Engineer: The target is an RNA-binding S4 domain-containing protein from Flavobacteriales, with this sequence: MRIDKYLWYTRIYKSRTLASNACKKGHVKIDSKSLKPSSEVYPNMTFVVKKNQILNQFKIIDLPLSRVGAKIVEIYIVNLTPKTELEKKEIIQNNKNNFRFKGKPSKKERRDIQDYLNE

The starting design is a 65-residue minibinder: PDYLDSEENYRKYKRIAKRFLEREAKKGDRDYKELLRLFRKHERLGNPEALKPVIRVAIRLKLQQ

Structure prediction before any mutation:
């Protein structure tokens, strides 16, 4: 099965186009070697996906016939991402939410927020 | 340690999962039909390491009902 299809079917990317583009950008690797969107993958392969500055590690259990429902995706793929990388994901997500809230309401309160952030 | 690493637990929960998946797939849910298809595939191929994730998901979904 093509890696771009697999990434889409297992819900790592919301569309095949996004998955294909991630491969073209060198964000999807096996043994540090970038995969083309058409690269074939098989059960027991391990690969890395760089997404939002996080190096996500996955193992292929099986190849789905179509895009998998979210509640059953774990029967096809195992997330092996180290805990340290998962902790980075939480920090980045929390910072993204904080910036969004501050950006939306930050009109005149910015000085106090600036002082807090610089501490 | 995974509760399915015990041979006794594996046999017990394999049976429970199969009965549950057969019942739920009969209702027409696409996810339960897919789980049952994979259960039968891995059972036929004699691949317990691939079957354990299917059993775990089935038991979790059963407990959430």

How does it sit on the target?

Analyst: Every structure and binding effect here is a prediction, and nothing has been measured. The binder uses its second and third helices. From helix 2, D31, E34, L35 and L38 gather around the target's I72, I75 and Y76, with E34 hydrogen bonding to Y76. The binder's R37 rests against L65, while its D31 and K41 form salt bridges with K71 and D62, respectively. From helix 3, V57 lies against the target's E74 and I75, L61 meets K71, and R60 reaches both E74 and the backbone of K71.

Engineer: The first step replaces E with N at position 34, where the glutamate touches the target's I72 and hydrogen bonds to Y76. What happens?

Analyst: Predicted binding is reduced, and the variant has no reliable placement on the target. Asparagine is shorter and uncharged, so it may be unable to reach the tyrosine hydroxyl. The starting design remains the running best.

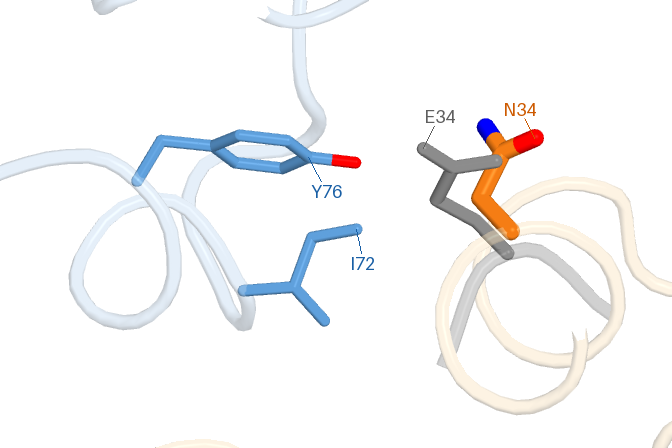
E to N at position 34 beside I72 and Y76, with the old side chain in gray, the new one in orange and target residues in blue. In every panel, a dashed line is a polar contact in that particular model; the text goes by what most predictions agree on, which may be fewer bonds.

Engineer: What about L to A at position 61? That leucine leans on the target's K71.

Analyst: The variant is expected to be a weaker binder, so it is set aside. Its position on the target is uncertain, but alanine probably offers too little surface to cover the lysine's hydrocarbon stem.

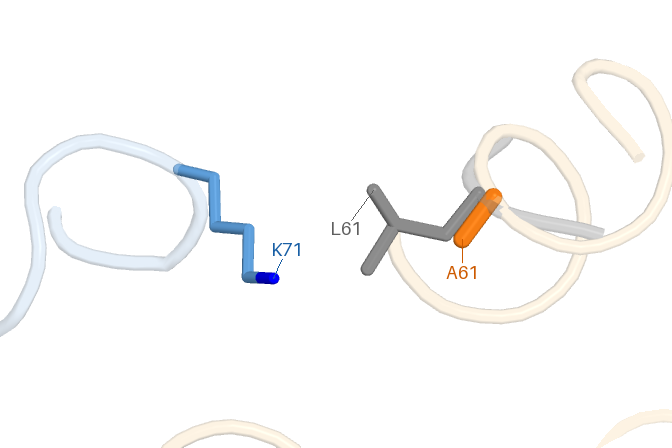
L to A at position 61 near the target's K71, with the variant laid onto the earlier design's pose.

Engineer: Next come L to F at position 35 and K to D at position 41. The leucine touches the target's I72 and I75, and the lysine pairs with its D62.

Analyst: The predicted effect is negative, with no dependable pose, and neither replacement stays. Aspartate could repel D62, and phenylalanine could crowd the isoleucines, but this step cannot separate those possibilities.

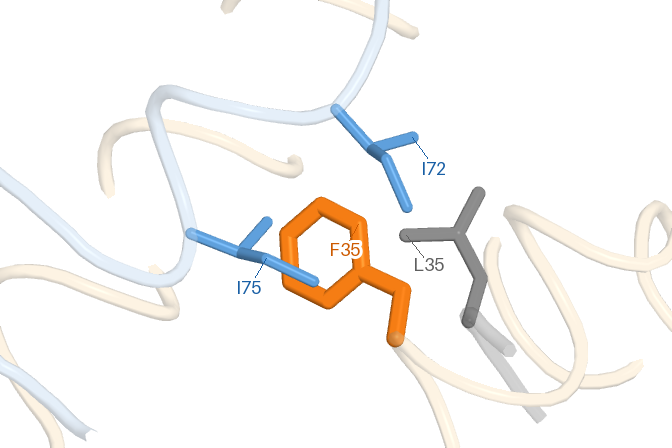
L to F at position 35, with the target's I72 and I75.

Engineer: And R to M at position 60, where arginine forms a salt bridge with the target's E74 and a hydrogen bond to the K71 backbone?

Analyst: This design is less likely to bind, by the model, and is dropped. No clear pose emerges. Methionine is long, but it lacks arginine's charge and hydrogen bond donors, which likely matters beside a glutamate.

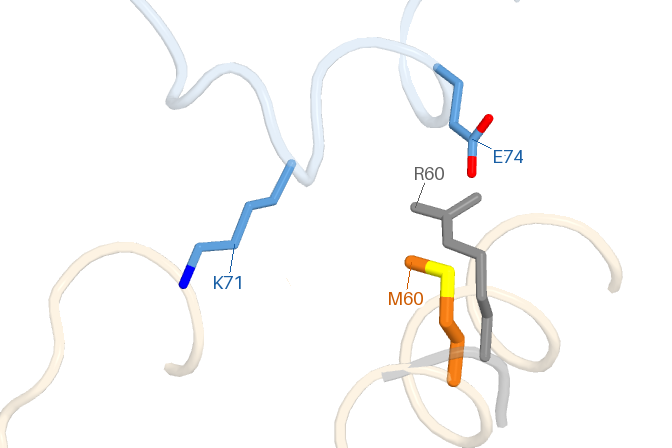
R to M at position 60, with the target's K71 and E74.

Engineer: Back at the leucine against the target's K71, what does L to F at position 61 do?

Analyst: Predicted affinity is much higher, and this becomes the running best. F61 covers the target's I72 as well as K71. Elsewhere, the binder's R37 gains a hydrogen bond to Y76 and its P53 settles against I61, while D31 loses its contact and salt bridge with K71. Given the alanine result, a broad nonpolar side chain seems to suit this spot, and may help seat both helices.

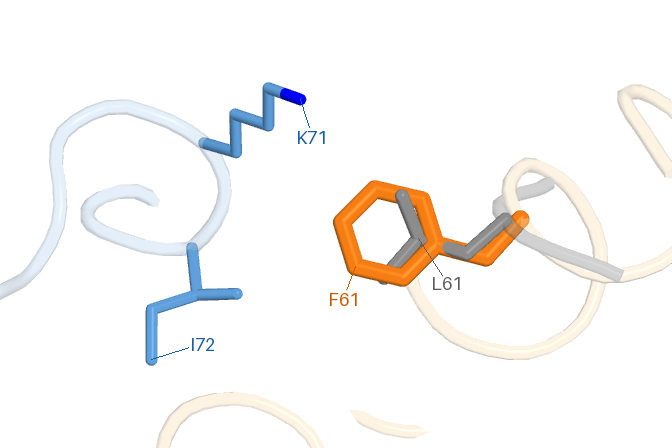
L to F at position 61, with the target's K71 and I72.

Engineer: How about D to E at position 2, a loop residue with no lasting target contact?

Analyst: Predicted binding is essentially unchanged. Glutamate keeps the charge and also stays clear of the target, so there is little reason for a difference. The running best keeps D2.

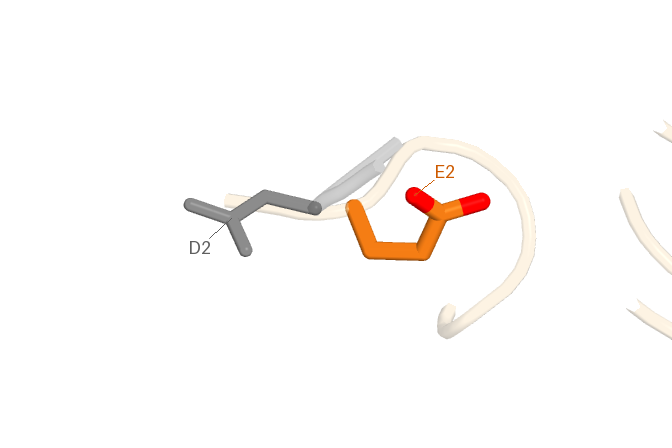
D to E at position 2, with no target residue close enough to draw.

Engineer: The next replacement is Y for L at position 38, which lies against the target's I75 and Y76.

Analyst: Predicted affinity is lower, so L38 stays. The tyrosine retains those neighbors and adds a hydrogen bond to the target's D62. However, the binder's K41 loses its salt bridge to D62, E34 no longer packs against Y76, and P53 moves from I61 to I75. The larger ring seems to buy its new bond by disturbing the surrounding fit.

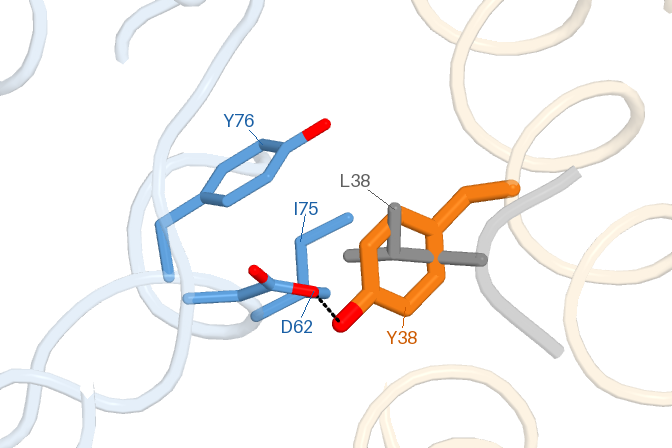
L to Y at position 38, with the target's D62, I75 and Y76.

Engineer: What follows from P to E at position 53? The proline rests on the target's I61.

Analyst: The variant is far less likely to bind, by the model, and is discarded. It has no trustworthy pose. A negative charge is probably unwelcome beside the nonpolar I61, especially with the target's acidic E74 nearby.

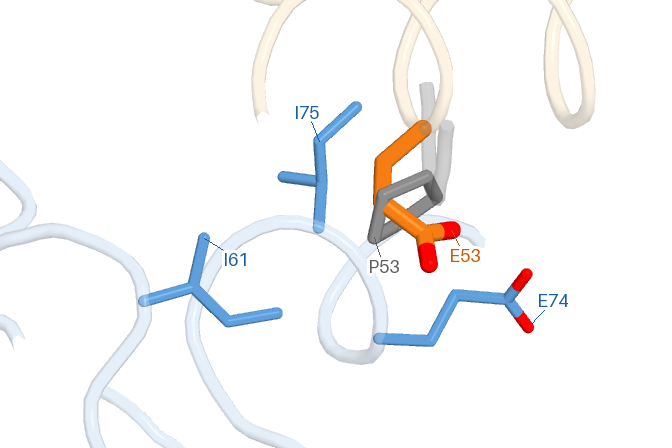
P to E at position 53, with the target's I61, E74 and I75.

Engineer: Now take K to L at position 33 with P to V at position 48. Neither original residue keeps in contact with the target.

Analyst: Predicted binding is improved, and both replacements join F61 in the running best. Neither new side chain holds a target contact, so the interface doesn't explain the gain. Leucine suits helices, and removing a proline could alter helix 3, but any such structural benefit is conjecture, and neither replacement can be credited alone.

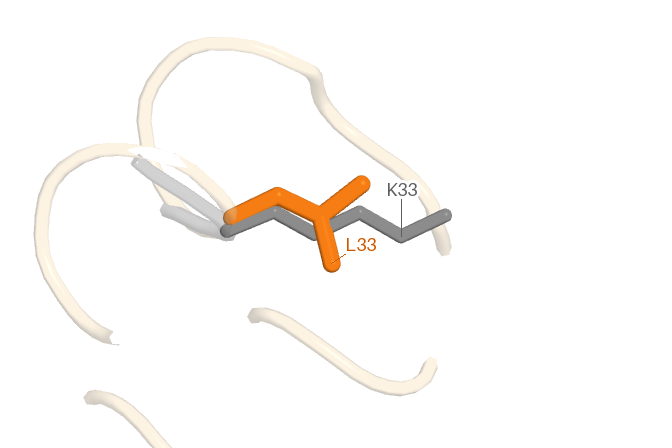
K to L at position 33, with no target residue near enough to show.

Engineer: What about K to R at position 41 together with R to Y at position 60? These residues form salt bridges with the target's D62 and E74, respectively.

Analyst: The predicted effect is strongly negative, and the pair is rejected. The binder cannot be placed with confidence. Position 41 keeps its charge while position 60 loses it, making the tyrosine the likelier cause, though this step alone cannot establish that.

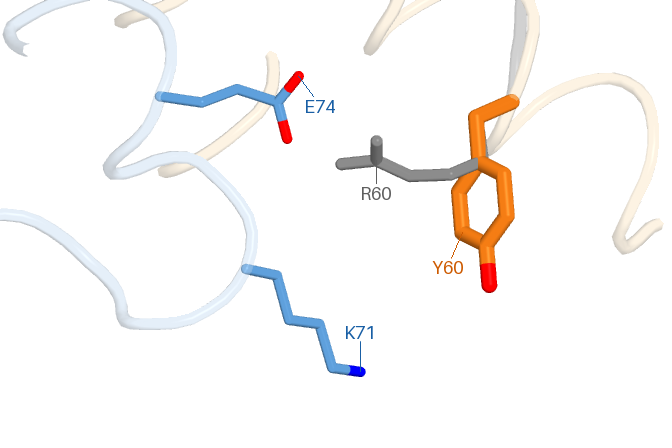
R to Y at position 60 near the target's K71 and E74, with the variant laid onto the earlier design's pose.

Engineer: In the running best, the binder's V54 touches the target's I75. How does V to L at position 54 fare?

Analyst: It is expected to be a much weaker binder, so valine stays. Leucine still meets I75, but the binder's D31 and E34 come away from I72, and E34 loses its hydrogen bond to Y76. New salt bridges, from the binder's E49 to K59 and R56 to E74, don't compensate, nor does P53 touching E74. The longer side chain may be levering helix 2 away.

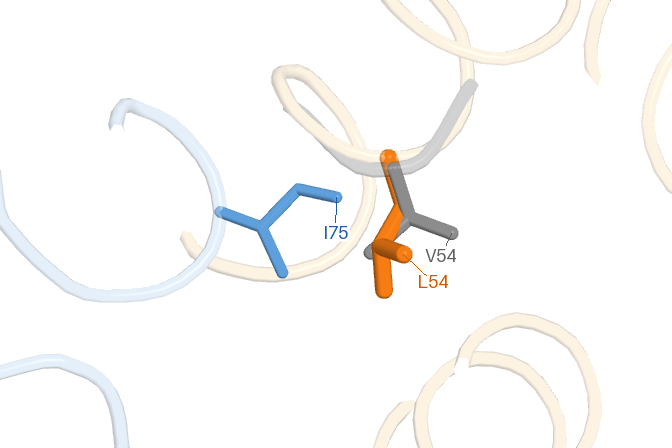
V to L at position 54 beside the target's I75, with the old binder laid onto the new pose.

Engineer: And R to L at position 30, where arginine only grazes the target's S66?

Analyst: Predicted affinity is about the same. Leucine makes no persistent contact, which suggests the glancing one contributes little. R30 is retained.

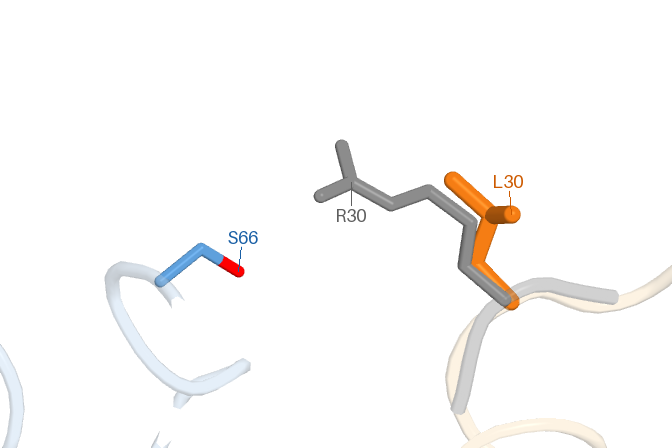
R to L at position 30, with the target's S66.

Engineer: What does R to Y at position 60 do by itself, at the salt bridge with the target's E74?

Analyst: Predicted binding is sharply reduced, and the running best stands. Tyrosine finds no stable contact with the target. This replacement is enough for a large loss without any change at position 41. Along with methionine, it suggests that the positive charge matters here more than bulk.

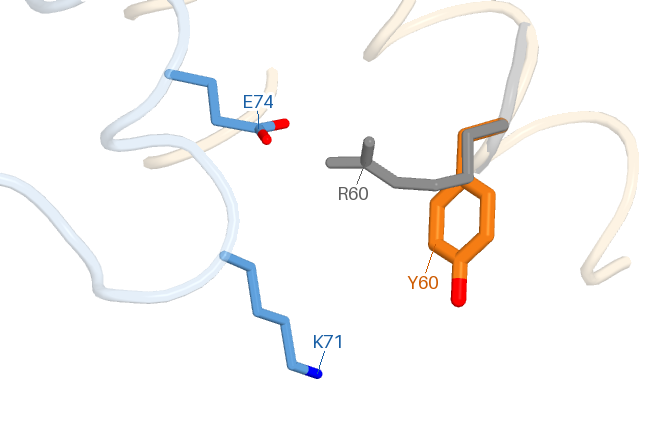
R to Y at position 60, with the target's K71 and E74.

Engineer: Next are R to N at position 37 and V to N at position 57. The arginine touches the target's L65 and hydrogen bonds to Y76, and the valine lies against E74 and I75.

Analyst: Predicted affinity is far lower, the pose is unresolved, and both are dropped. Asparagine may be too short at 37 and too polar against I75 at 57. Either or both could be responsible.

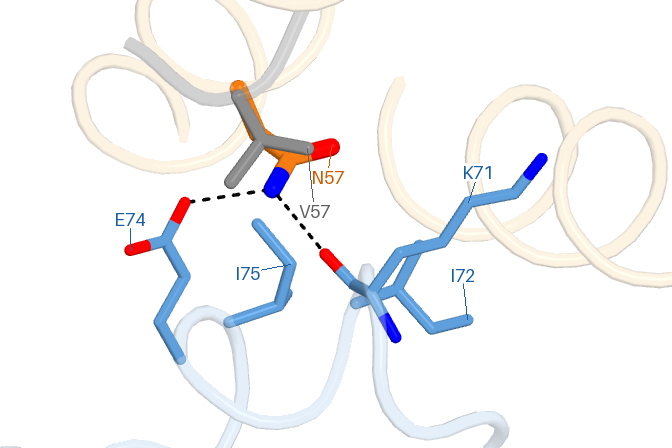
V to N at position 57, with the target's K71, I72, E74 and I75.

Engineer: What about A to R at position 50? The alanine just brushes the target's I61.

Analyst: By the model, this variant is much less likely to bind, so A50 remains. Arginine reaches the target's P43 and D62, but without forming a salt bridge. Meanwhile the binder's H42 loses its contact with D62, V54 leaves I75, and R37 loses its hydrogen bond to Y76. The long side chain probably acts as a wedge.

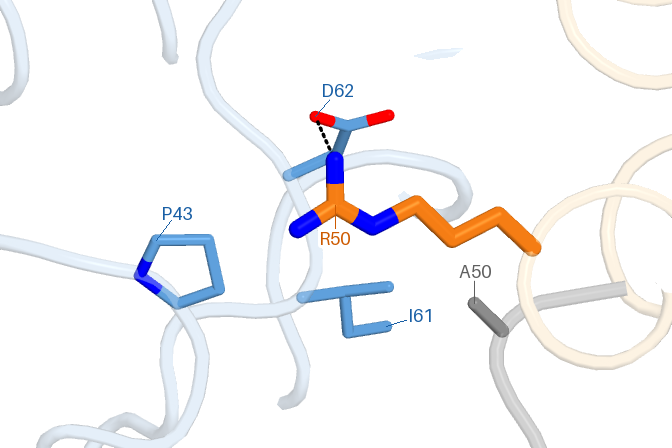
A to R at position 50, with the target's P43, I61 and D62.

Engineer: Consider L to F at both positions 35 and 38. L35 touches the target's I72 and I75, and L38 touches I75 and Y76.

Analyst: The pair is expected to make a far weaker binder and is not kept. The pose shifts: F35 holds I75 but loses I72, while F38 spreads onto the target's I61 and D62. The binder's D31 returns to K71 and D29 pairs with that lysine, but R37, H42 and V54 lose the same interactions as in the previous step. Together, the rings appear too bulky for the original fit.

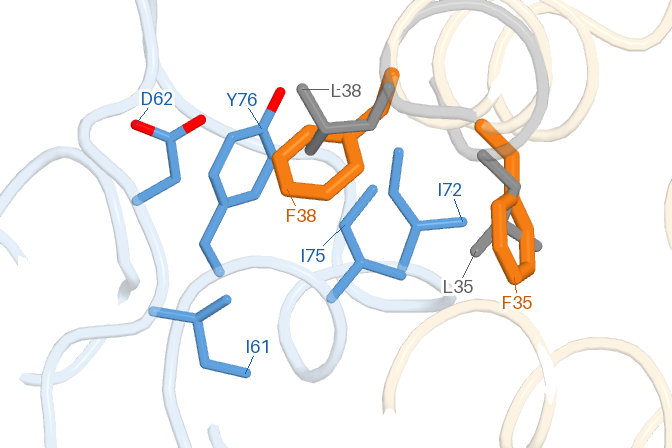
L to F at positions 35 and 38 among the target's I61, D62, I72, I75 and Y76, with the old binder laid onto the new pose.

Engineer: How about L to I at position 38, against the target's I75 and Y76, with P to I at position 53, against its I61?

Analyst: The predicted effect is neutral, leaving the running best as it is. I38 keeps the leucine's partners, and I53 touches E74 as well as I61, while the binder's R37 loses its hydrogen bond to Y76. Moderate nonpolar side chains seem acceptable here, although opposing effects could cancel.

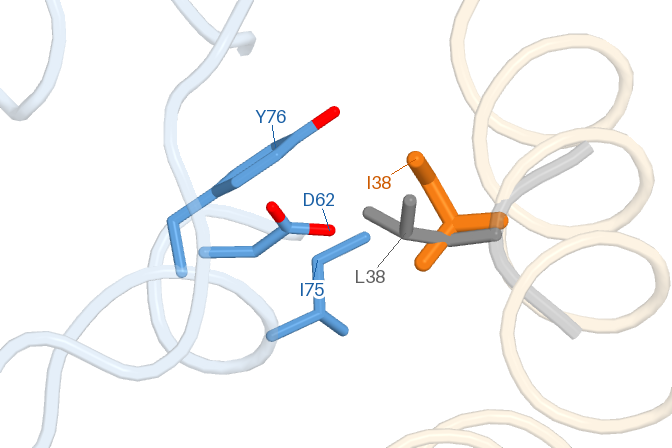
L to I at position 38, with the target's D62, I75 and Y76.

Engineer: And L to S at position 38 with H to F at position 42? The leucine meets the target's I75 and Y76, and the histidine its D62.

Analyst: Predicted binding is roughly unchanged, and neither is adopted. Serine only skims I75 and Y76, while F42 keeps the contact with D62. Position 38 may tolerate shrinking better than growing, unless the phenylalanine is making up for a loss.

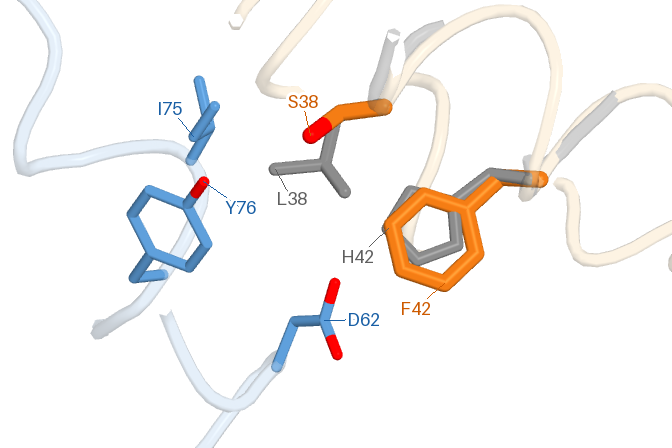
L to S at position 38 and H to F at position 42, with the target's D62, I75 and Y76.

Engineer: Which design comes out best overall?

Analyst: The one carrying L33, V48 and F61. It has a confidently modelled interface and is expected to be a much stronger binder than the start. Its sequence is: PDYLDSEENYRKYKRIAKRFLEREAKKGDRDYLELLRLFRKHERLGNVEALKPVIRVAIRFKLQQ

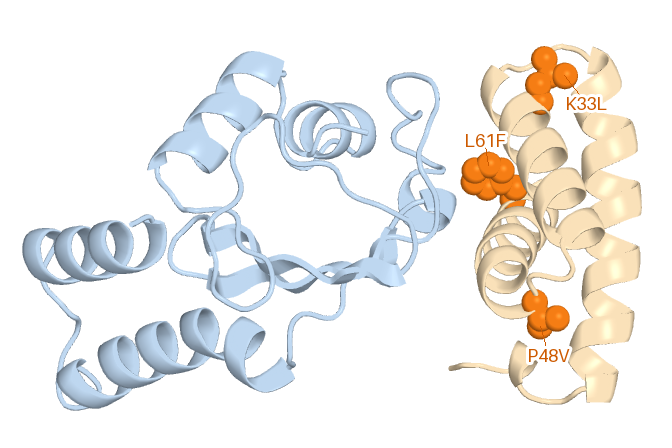
The whole final complex, with the target in pale blue, the binder in pale orange and side chains that differ from the start as orange spheres.

Engineer: So what does this target want from a binder?

Analyst: The predictions favor a close nonpolar fit over the target's I72, I75 and Y76, bordered by polar partners. On the binder, they favor an aromatic ring at 61 covering K71 and I72, arginine at 60 for E74, and glutamate at 34 for Y76. Compact residues suit 50 and 54, and an uncharged one suits 53, beside the target's I61. The binder's L35, R37, K41 and V57 also carry the interface, though their replacements come only in pairs, so their individual needs are less certain.

The predictions argue against removing the charge at 60, shortening 34 or 61, putting an acid at 53, and adding bulk at 38, 50 or 54. Extra contacts are a poor trade when they displace those already seating the helices.